# Mutating an antibody Fv against a bacterial sterol carrier protein

The target is a bacterial sterol carrier protein: MSFRVNNVEHYFNTLGDRFTREGSRGVHATYQFELEGSGTWHINISDGDFELHEGASELPTTTLKMKGEDYIKMVNGDLNGQMAFMTGKLKISGQIPMAMKLKSIFPQAEK

The starting Fv, with each chain numbered sequentially: VH: QVQLVQSGAEVKKPGASVKVSCKASGYTFKFYSIHWVRQAPGQGLEWMGYIILNDSYTIYNEKFKGKATMTSDTSASTAYMELSSLRSDDTAVYYCARANVGRPSSKLYWGQGTTVTVSS VL: DIVMTQSPSTLSASVGDRVTITCKASQSVDYRLAWYQQKPGKAPKLLISDANKLESGVPSRFSGSGSGTEFTLTISSLQPDDFATYFCQQNLGGLITFGQGTKLEIK

Predicted starting complex, target first:
Amino acid sequence: MSFRVNNVEHYFNTLGDRFTREGSRGVHATYQFELEGSGTWHINISDGDFELHEGASELPTTTLKMKGEDYIKMVNGDLNGQMAFMTGKLKISGQIPMAMKLKSIFPQAEK
Amino acid sequence: QVQLVQSGAEVKKPGASVKVSCKASGYTFKFYSIHWVRQAPGQGLEWMGYIILNDSYTIYNEKFKGKATMTSDTSASTAYMELSSLRSDDTAVYYCARANVGRPSSKLYWGQGTTVTVSS
Amino acid sequence: DIVMTQSPSTLSASVGDRVTITCKASQSVDYRLAWYQQKPGKAPKLLISDANKLESGVPSRFSGSGSGTEFTLTISSLQPDDFATYFCQQNLGGLITFGQGTKLEIK
């Protein structure tokens, strides 16, 4: 059971509800989200824990860049993340393999 | 440390409405959700729903749709829950509880409760 | 809705006893389980979060275990202050359900 998110702030304000301890095991990373039209956020992940921050990090491990509205479609399951990356709607810099772990750390909701 | 302080006890007649407040002290509402929970006399805890205060996003337990309305005033760091068309079986203690949304947590931190008594 | 079923509903025990309260979920809630103690006229007090994480200030005689669908709260040596009602709570997906409660009574 899960709920769809309406906007970027709602997505970030519900991160704790989706966080998995198992998916974060052994992960030490700073994920930065540059969401056009919706602002910049970053998340520090450290092995079973996370901390959300507004704004840019000085040293992000990986940065996801996307239009805010497309990001919401992606997290709601209306836009496939791999296709978004392959078509350029989602741009990833830094450690690209670490971006793939986000799905296991913060599973997307199923209906 | 955010503390939740709820408004005082209310005695109402059937058919009236009541608005319970829940004020967070110490910090802004950023990264918090406020849950509302009901406990009728001698009964267990019943989740009513939550509000995310930055964007006023609400989710209601289906049982309470049409009965409860949750709102917020972010500038006053206050969440509200209004009950309409009160009946005697709405007599209960109503709690607000906060969840931190910027960190992982299964935990809630509770206000002191507001007793609502509905009697003719 | 995820139904949380506690057992037993009432438990009689003596000071010094070891007691165990069980909470079963109708579907997996992973680690998303908390335990609360409630005394008459008081708000619930958090004891255990995330299945087994002891809240600061809670005596070490309280412990939690389990994951997925079955969880236990254990009190290793009951004290007079421990006679109360205990609730489990899940919050998978931000939605909350509570167990029906276990009243822990003296003798």
């Amino acid at each position: 059971m899960s709920f769809r998110v309406n906007n970027v702030e709602h997505y970030f304000n519900t991160l704790g509800d989706r966080f998995t301890r198992e998916g974060s095991r052994g992960v030490h990373a700073t994920y930065q989200f540059e969401l056009e039209g919706s602002g910049t956020w970053h998340i520090n992940i450290s092995d079973g824990d996370f901390e959300l921050h507004e704004g840019a990090s000085e040293l992000p491990t990986t940065t996801l860049k996307m239009k805010g509205e497309d990001y919401i479609k992606m997290v709601n399951g209306d836009l496939n993340g791999q296709m978004a990356f392959m078509t350029g709607k989602l741009k990833i810099s830094g450690q690209i393999p670490m971006a793939m772990k986000l799905k296991s750390i913060f599973p997307q909701a199923e209906k | 440390q955010v503390q939740l302080v709820q408004s005082g006890a209310e005695v109402k007649k059937p058919g009236a409405s009541v608005k319970v407040s829940c004020k967070a002290s110490g910090y802004t509402f950023k990264f918090y959700s406020i849950h509302w929970v009901r406990q009728a006399p001698g009964q267990g805890l019943e989740w009513m729903g939550y509000i995310i205060l930055n964007d006023s996003y609400t989710i209601y337990n289906e049982k309470f749709k049409g009965k409860a309305t949750m709102t917020s005033d972010t500038s006053a760091s206050t969440a509200y829950m209004e009950l309409s068309s009160l009946r005697s079986d709405d007599t209960a203690v109503y709690y607000c509880a906060r969840a931190n949304v910027g960190r992982p947590s299964s935990k809630l931190y509770w206000g002191q409760g507001t007793t609502v008594t509905v009697s003719s | 809705d995820i139904v949380m079923t506690q057992s037993p509903s009432t438990l009689s025990a003596s000071v010094g006893d070891r007691v165990t309260i069980t909470c079963k979920a109708s579907q997996s809630v992973d680690y998303r389980l908390a335990w609360y103690q409630q005394k008459p006229g008081k708000a619930p007090k958090l004891l255990i979060s995330d299945a087994n994480k002891l809240e600061s200030g809670v005596p070490s005689r309280f412990s939690g275990s389990g994951s997925g669908t079955e969880f236990t709260l254990t009190i290793s040596s009951l004290q007079p202050d421990d006679f109360a009602t205990y609730f489990c709570q899940q919050n998978l997906g931000g939605l909350i359900t509570f167990g029906q409660g276990t009243k822990l009574e003296i003798k």

All structures here are computer models, and the effects on binding are predicted from them rather than measured.

## Round 1: heavy-chain P104A

Heavy-chain Pro104, in CDR-H3, rests against target Phe19, Asp49 and Phe50. With alanine there, the design ranks far better and becomes the baseline.

Alanine keeps those contacts and adds a hydrogen bond from its backbone to Asp49. Proline has no backbone NH, so supplying that donor probably explains much of the gain. Heavy-chain Asp55 also picks up a hydrogen bond to target Asn13.

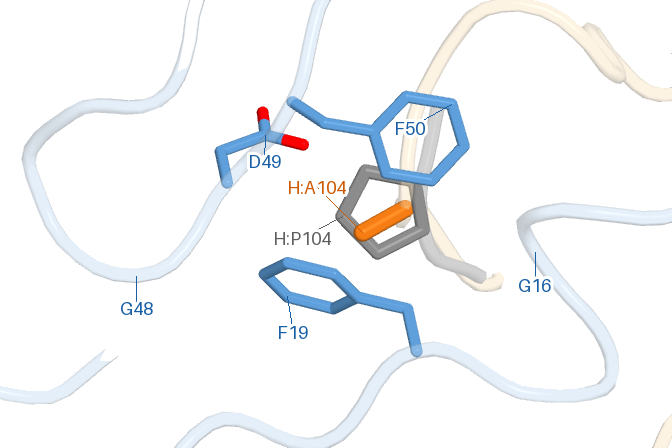
Heavy-chain P104A, with the old side chain in gray, the new one in orange, and target residues including Phe19, Asp49 and Phe50 in blue. Each close-up shows one of several predicted models, with close polar atoms joined by dashes; some don't hold up in repeat predictions, and the text doesn't count them.

## Round 2: heavy-chain R103K

Next door in CDR-H3, Arg103 lies against target Glu51 and forms a salt bridge with it. Predicted affinity decreases with lysine, so arginine stays.

The salt bridge survives, and light-chain Leu95 gains contact with target Met1, but heavy-chain Ala104 loses its hydrogen bond and packing with target Asp49. Arginine seems to help position the loop in a way that charge alone cannot.

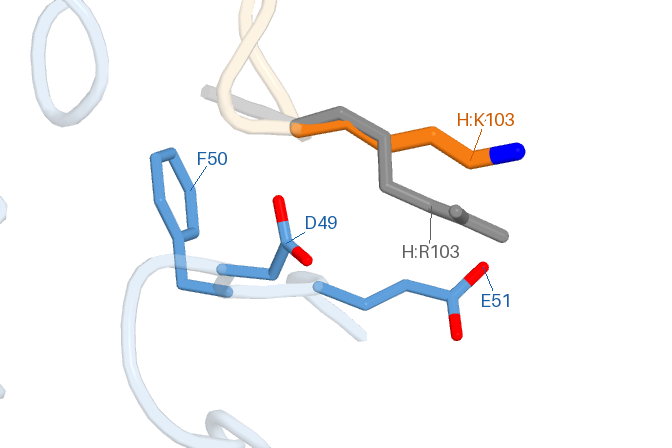
Heavy-chain R103K beside target Asp49, Phe50 and Glu51.

## Round 3: heavy-chain Y57T + light-chain D50W

Tyr57 in CDR-H2 leans on target His10, while Asp50 in CDR-L2 only grazes target Arg21. The double mutant ranks worse and is dropped.

The Fv adopts a different pose. The tryptophan covers target Phe19, Thr20 and Arg21 and hydrogen-bonds to the Gly48 backbone, while the threonine has no consistent partner. The new contacts apparently fail to pay for the rearrangement, though either mutation could be responsible.

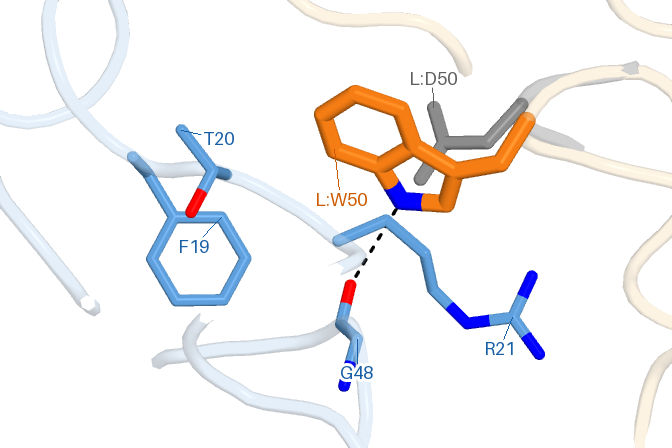
Light-chain D50W near target Phe19, Thr20, Arg21 and Gly48, with the old binder laid onto the new pose.

## Round 4: heavy-chain R103G

Glycine removes the CDR-H3 side chain that pairs with target Glu51. This variant is predicted to bind far more weakly, and the baseline stands.

The pose shifts, leaving Gly103 just brushing target Gly16 and Phe50. Heavy-chain Ala104 loses its hold on target Asp49, and heavy-chain Asp55 its bond to target Asn13. A missing salt bridge and a floppier loop probably both contribute.

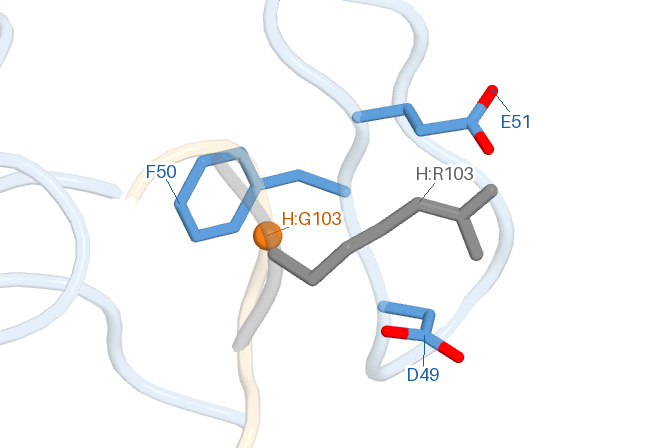
Heavy-chain R103G with target Asp49, Phe50 and Glu51.

## Round 5: heavy-chain D55E + R103P

Asp55 in CDR-H2 hydrogen-bonds to target Asn13, and Arg103 in CDR-H3 pairs with target Glu51. Together the mutations rank far worse, and neither is kept.

The variant cannot be placed reliably on the target, so there are no contacts to interpret. Proline removes the positive charge and restricts the backbone, making it a plausible culprit, but the glutamate is not tested separately.

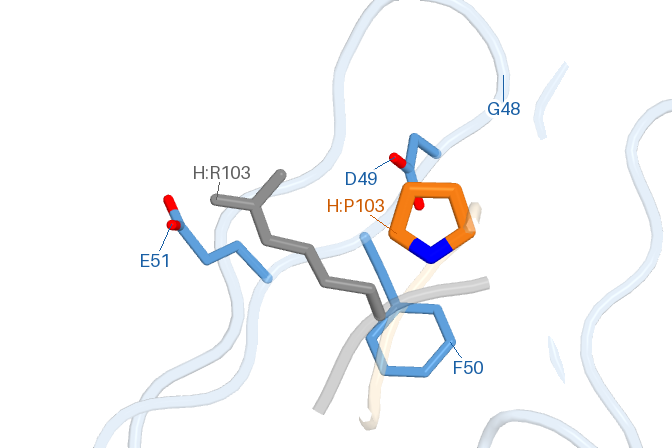
Heavy-chain R103P near target Asp49, Phe50 and Glu51, with the variant laid onto the earlier design's pose.

## Round 6: heavy-chain D55Y + G102A

Heavy-chain Asp55 bonds to target Asn13, while Gly102 in CDR-H3 shares a backbone-to-backbone hydrogen bond with Leu52, on a target strand. Predicted affinity increases, and both mutations join the baseline.

Tyr55 trades the Asn13 bond for contact with His10 on a target helix. Ala102 keeps the backbone bond and now also nestles against Leu52. Added packing at either site could account for the gain.

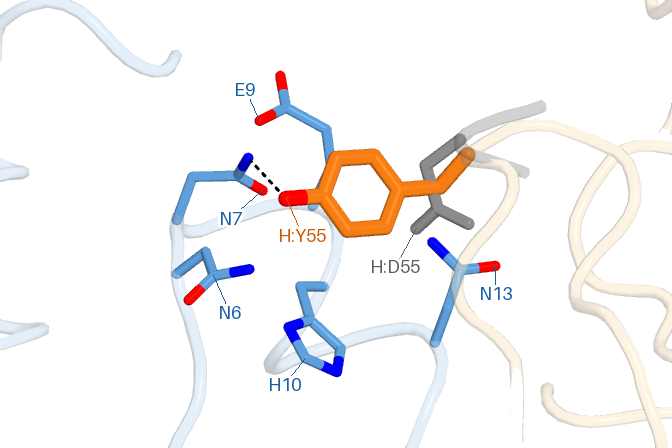
Heavy-chain D55Y among target residues including Glu9, His10 and Asn13.

## Round 7: heavy-chain A102V

Ala102 in CDR-H3 both touches target Leu52 and bonds to its backbone. Valine brings a large decrease in predicted affinity, so alanine remains.

Val102 preserves both interactions, but heavy-chain Phe31 comes away from target Trp41 and Leu52, and heavy-chain Ala104 loses its bond to target Asp49. The branched side chain likely needs more room than the site offers, disturbing other contacts.

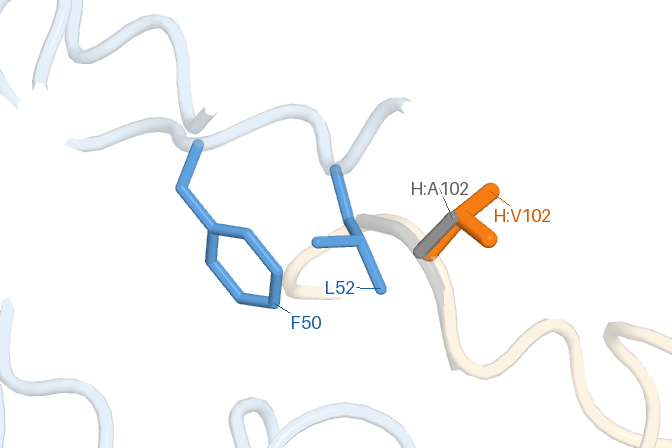
Heavy-chain A102V next to target Phe50 and Leu52.

## Round 8: heavy-chain K30H + Y55N

Lys30 in CDR-H1 forms a salt bridge with target Glu54, and Tyr55 in CDR-H2 sits against target His10. The pair ranks worse than the baseline and is set aside.

His30 hardly reaches Glu54, and Asn55 only skims target Glu9 and Asn13. Heavy-chain Ala102 also loses its packing with target Leu52. Histidine is mostly uncharged at neutral pH and asparagine offers less surface than tyrosine, so both may cost something.

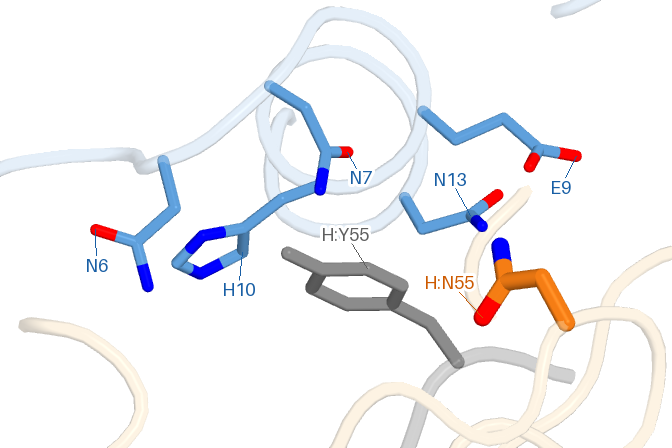
Heavy-chain Y55N near target Glu9, His10 and Asn13.

## Round 9: heavy-chain A104T

Ala104 in CDR-H3 fits against target Phe19, Asp49 and Phe50, with its backbone bonded to Asp49. The threonine variant is predicted to bind more weakly and is not carried forward.

Thr104 engages only Phe50, through packing and hydrogen bonds to its backbone, and heavy-chain Ala102 loses its packing with target Leu52. The larger residue seems to reseat the loop, gaining bonds worth less than the fit it gives up.

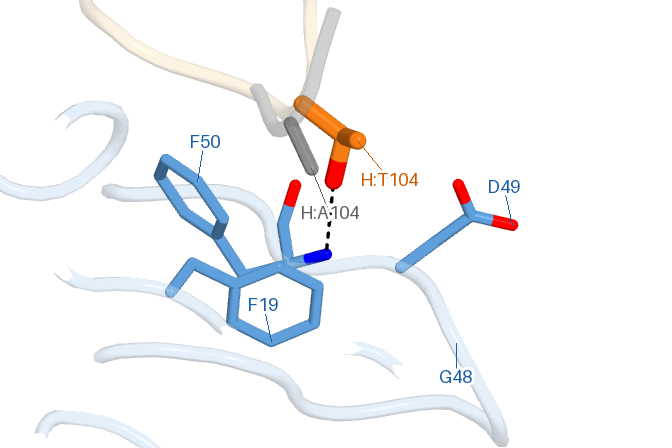
Heavy-chain A104T with target Phe19, Gly48, Asp49 and Phe50.

## Round 10: heavy-chain A102M + light-chain D50Y

Heavy-chain Ala102 meets target Leu52, and in this baseline light-chain Asp50 forms a salt bridge with target Arg21. The combination ranks far worse, leaving the baseline as it is.

Met102 keeps the Leu52 interactions, but heavy-chain Phe31 loses target Trp41 and Leu52, as it does with valine, which again suggests crowding. Tyr50 touches Arg21 without the charge pairing, and light-chain Asp30 gains a bond to the Arg21 backbone. The penalty cannot be divided between the mutations.

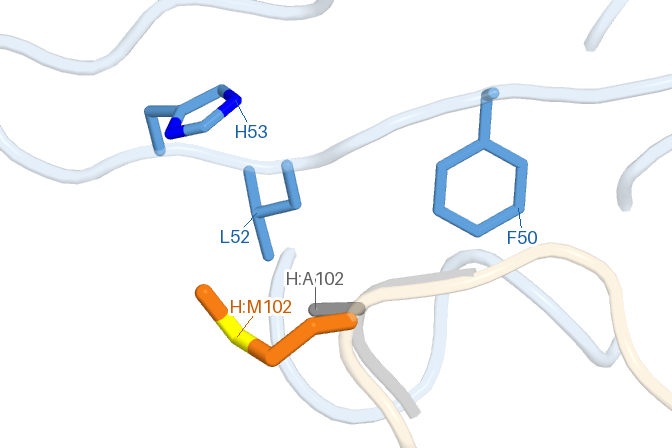
Heavy-chain A102M beside target Phe50, Leu52 and His53.

## Round 11: heavy-chain F31H

Phe31 in CDR-H1 lies across target strand residues Trp41, Leu52 and Glu54. With histidine, predicted affinity decreases, so phenylalanine is retained.

His31 still meets Leu52 and Glu54 and hydrogen-bonds to target Asn13, but leaves Trp41. Heavy-chain Ala102 loses its Leu52 packing, light-chain Arg32 its bond to the target Phe19 backbone, and light-chain Asp50 its salt bridge. This largely hydrophobic patch probably suits a nonpolar ring better.

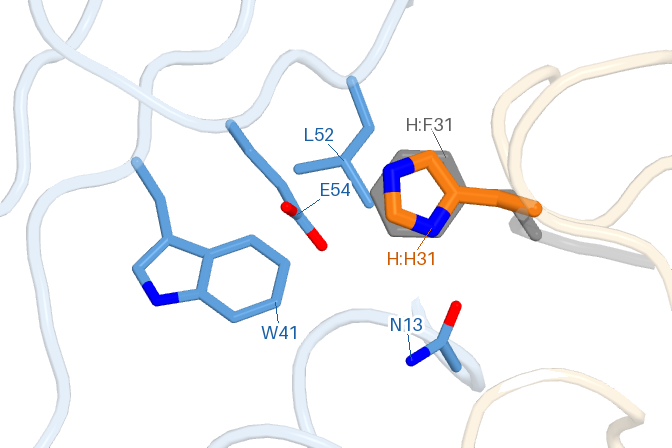
Heavy-chain F31H with target Asn13, Trp41, Leu52 and Glu54.

## Round 12: heavy-chain Y57F

This mutation removes the hydroxyl from the CDR-H2 tyrosine that leans on target His10. The ranking is essentially unchanged, and the baseline keeps tyrosine.

Phe57 makes the same contact, suggesting that the ring does the work.

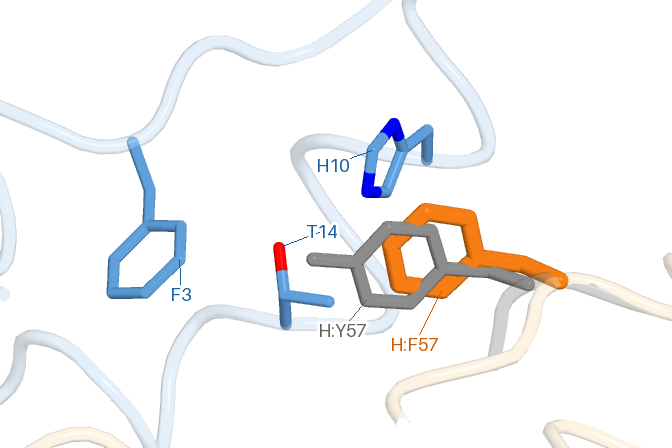
Heavy-chain Y57F near target Phe3, His10 and Thr14.

## Round 13: heavy-chain Y55D + A104P

Both positions return to their starting residues, replacing the tyrosine on target His10 and the alanine on target Phe19, Asp49 and Phe50. Predicted affinity decreases sharply, and the baseline holds.

Pro104 keeps the packing but cannot donate the backbone bond to Asp49. Asp55 makes only glancing contacts around His10, although heavy-chain Asn54 gains a bond to target Asn13. Round 1 points to proline as a major cause, and losing the ring may add to it.

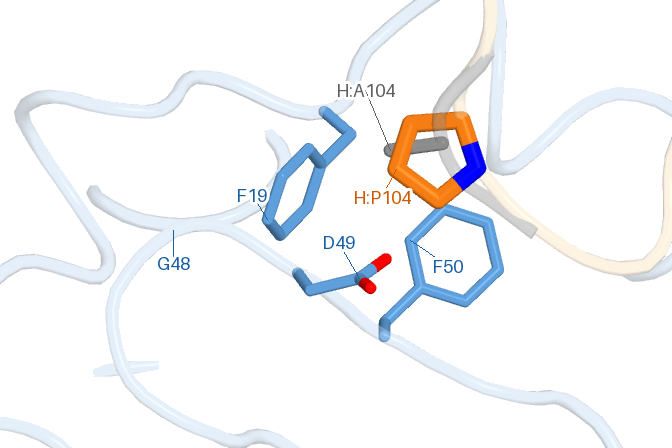
Heavy-chain A104P against target Phe19, Gly48, Asp49 and Phe50.

## Round 14: heavy-chain Y55F + A104P

Here phenylalanine replaces the tyrosine on target His10, while proline again replaces the alanine bonded to target Asp49. This version also ranks far worse and is discarded.

Phe55 settles against target Glu9 and Asn13, and Pro104 again keeps the packing without the hydrogen bond. An aromatic ring at heavy-chain position 55 does not rescue the design, which strengthens the case against proline.

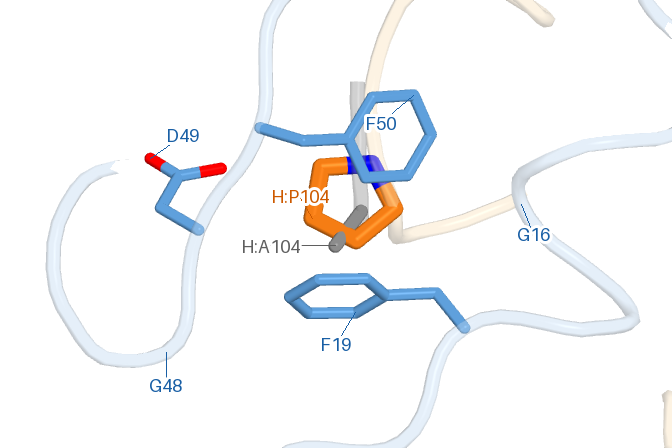
Heavy-chain A104P with target residues including Gly16, Phe19, Asp49 and Phe50.

## Round 15: heavy-chain V101T + S106L

In CDR-H3, Val101 touches target Asn13, while Ser106 has no lasting contact with the target. The double mutant is predicted to bind more tightly and becomes the baseline.

Threonine, similar in shape to valine, keeps the contact and adds a hydrogen bond to Asn13. That is a plausible source of the gain. Leu106 still has no stable target partner, but an indirect effect on the loop cannot be excluded.

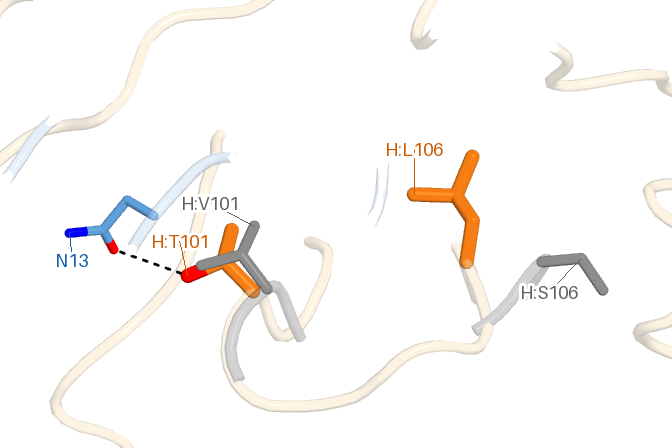
Heavy-chain V101T + S106L, shown with target Asn13.

## The resulting design

The best design overall carries heavy-chain D55Y + V101T + G102A + P104A + S106L. It ranks far better than the start, and its interface is modelled with confidence.

Its sequence: VH: QVQLVQSGAEVKKPGASVKVSCKASGYTFKFYSIHWVRQAPGQGLEWMGYIILNYSYTIYNEKFKGKATMTSDTSASTAYMELSSLRSDDTAVYYCARANTARASLKLYWGQGTTVTVSS VL: DIVMTQSPSTLSASVGDRVTITCKASQSVDYRLAWYQQKPGKAPKLLISDANKLESGVPSRFSGSGSGTEFTLTISSLQPDDFATYFCQQNLGGLITFGQGTKLEIK

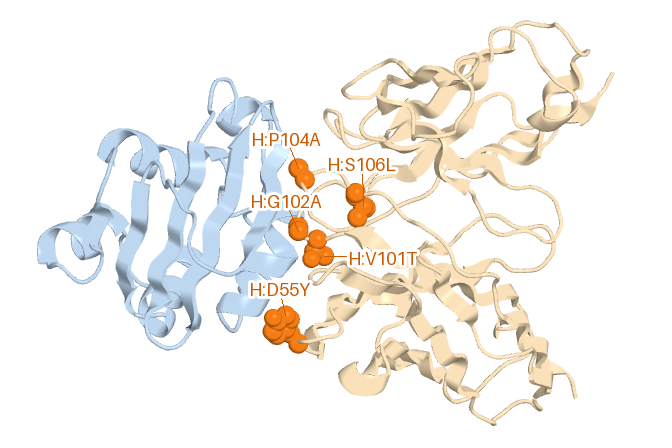
The whole final complex, with the target pale blue, the binder pale orange and side chains that differ from the start as orange spheres.

## What this target wants from a binder

The predictions favor a CDR-H3 that fits closely along target Asp49 to Leu52. On the heavy chain, that means a small residue with a free backbone NH at 104, arginine at 103 facing the acidic strand, and a small residue such as alanine at 102. In the final model, Arg103 forms its salt bridge with target Asp49, bonds to the Phe50 backbone and lies against Glu51.

Around that core, they favor heavy-chain Phe31 over target Trp41 and Leu52, and either tyrosine or phenylalanine at heavy-chain 57 against target His10. Heavy-chain Thr101 bonds to target Asn13, and heavy-chain Tyr55 ends up against target Glu9 and Asn13. Support for those two comes only from paired mutations, as it does for the salt bridges from heavy-chain Lys30 to target Glu54 and from light-chain Asp50 to target Arg21.

The predictions disfavor proline or threonine at heavy-chain 104, bulk at 102, histidine at 31, and even the conservative lysine at 103. Large aromatics at light-chain 50 appear only in lower-ranked pairs. A new contact tends to help when it leaves the fit of CDR-H3 and heavy-chain Phe31 intact.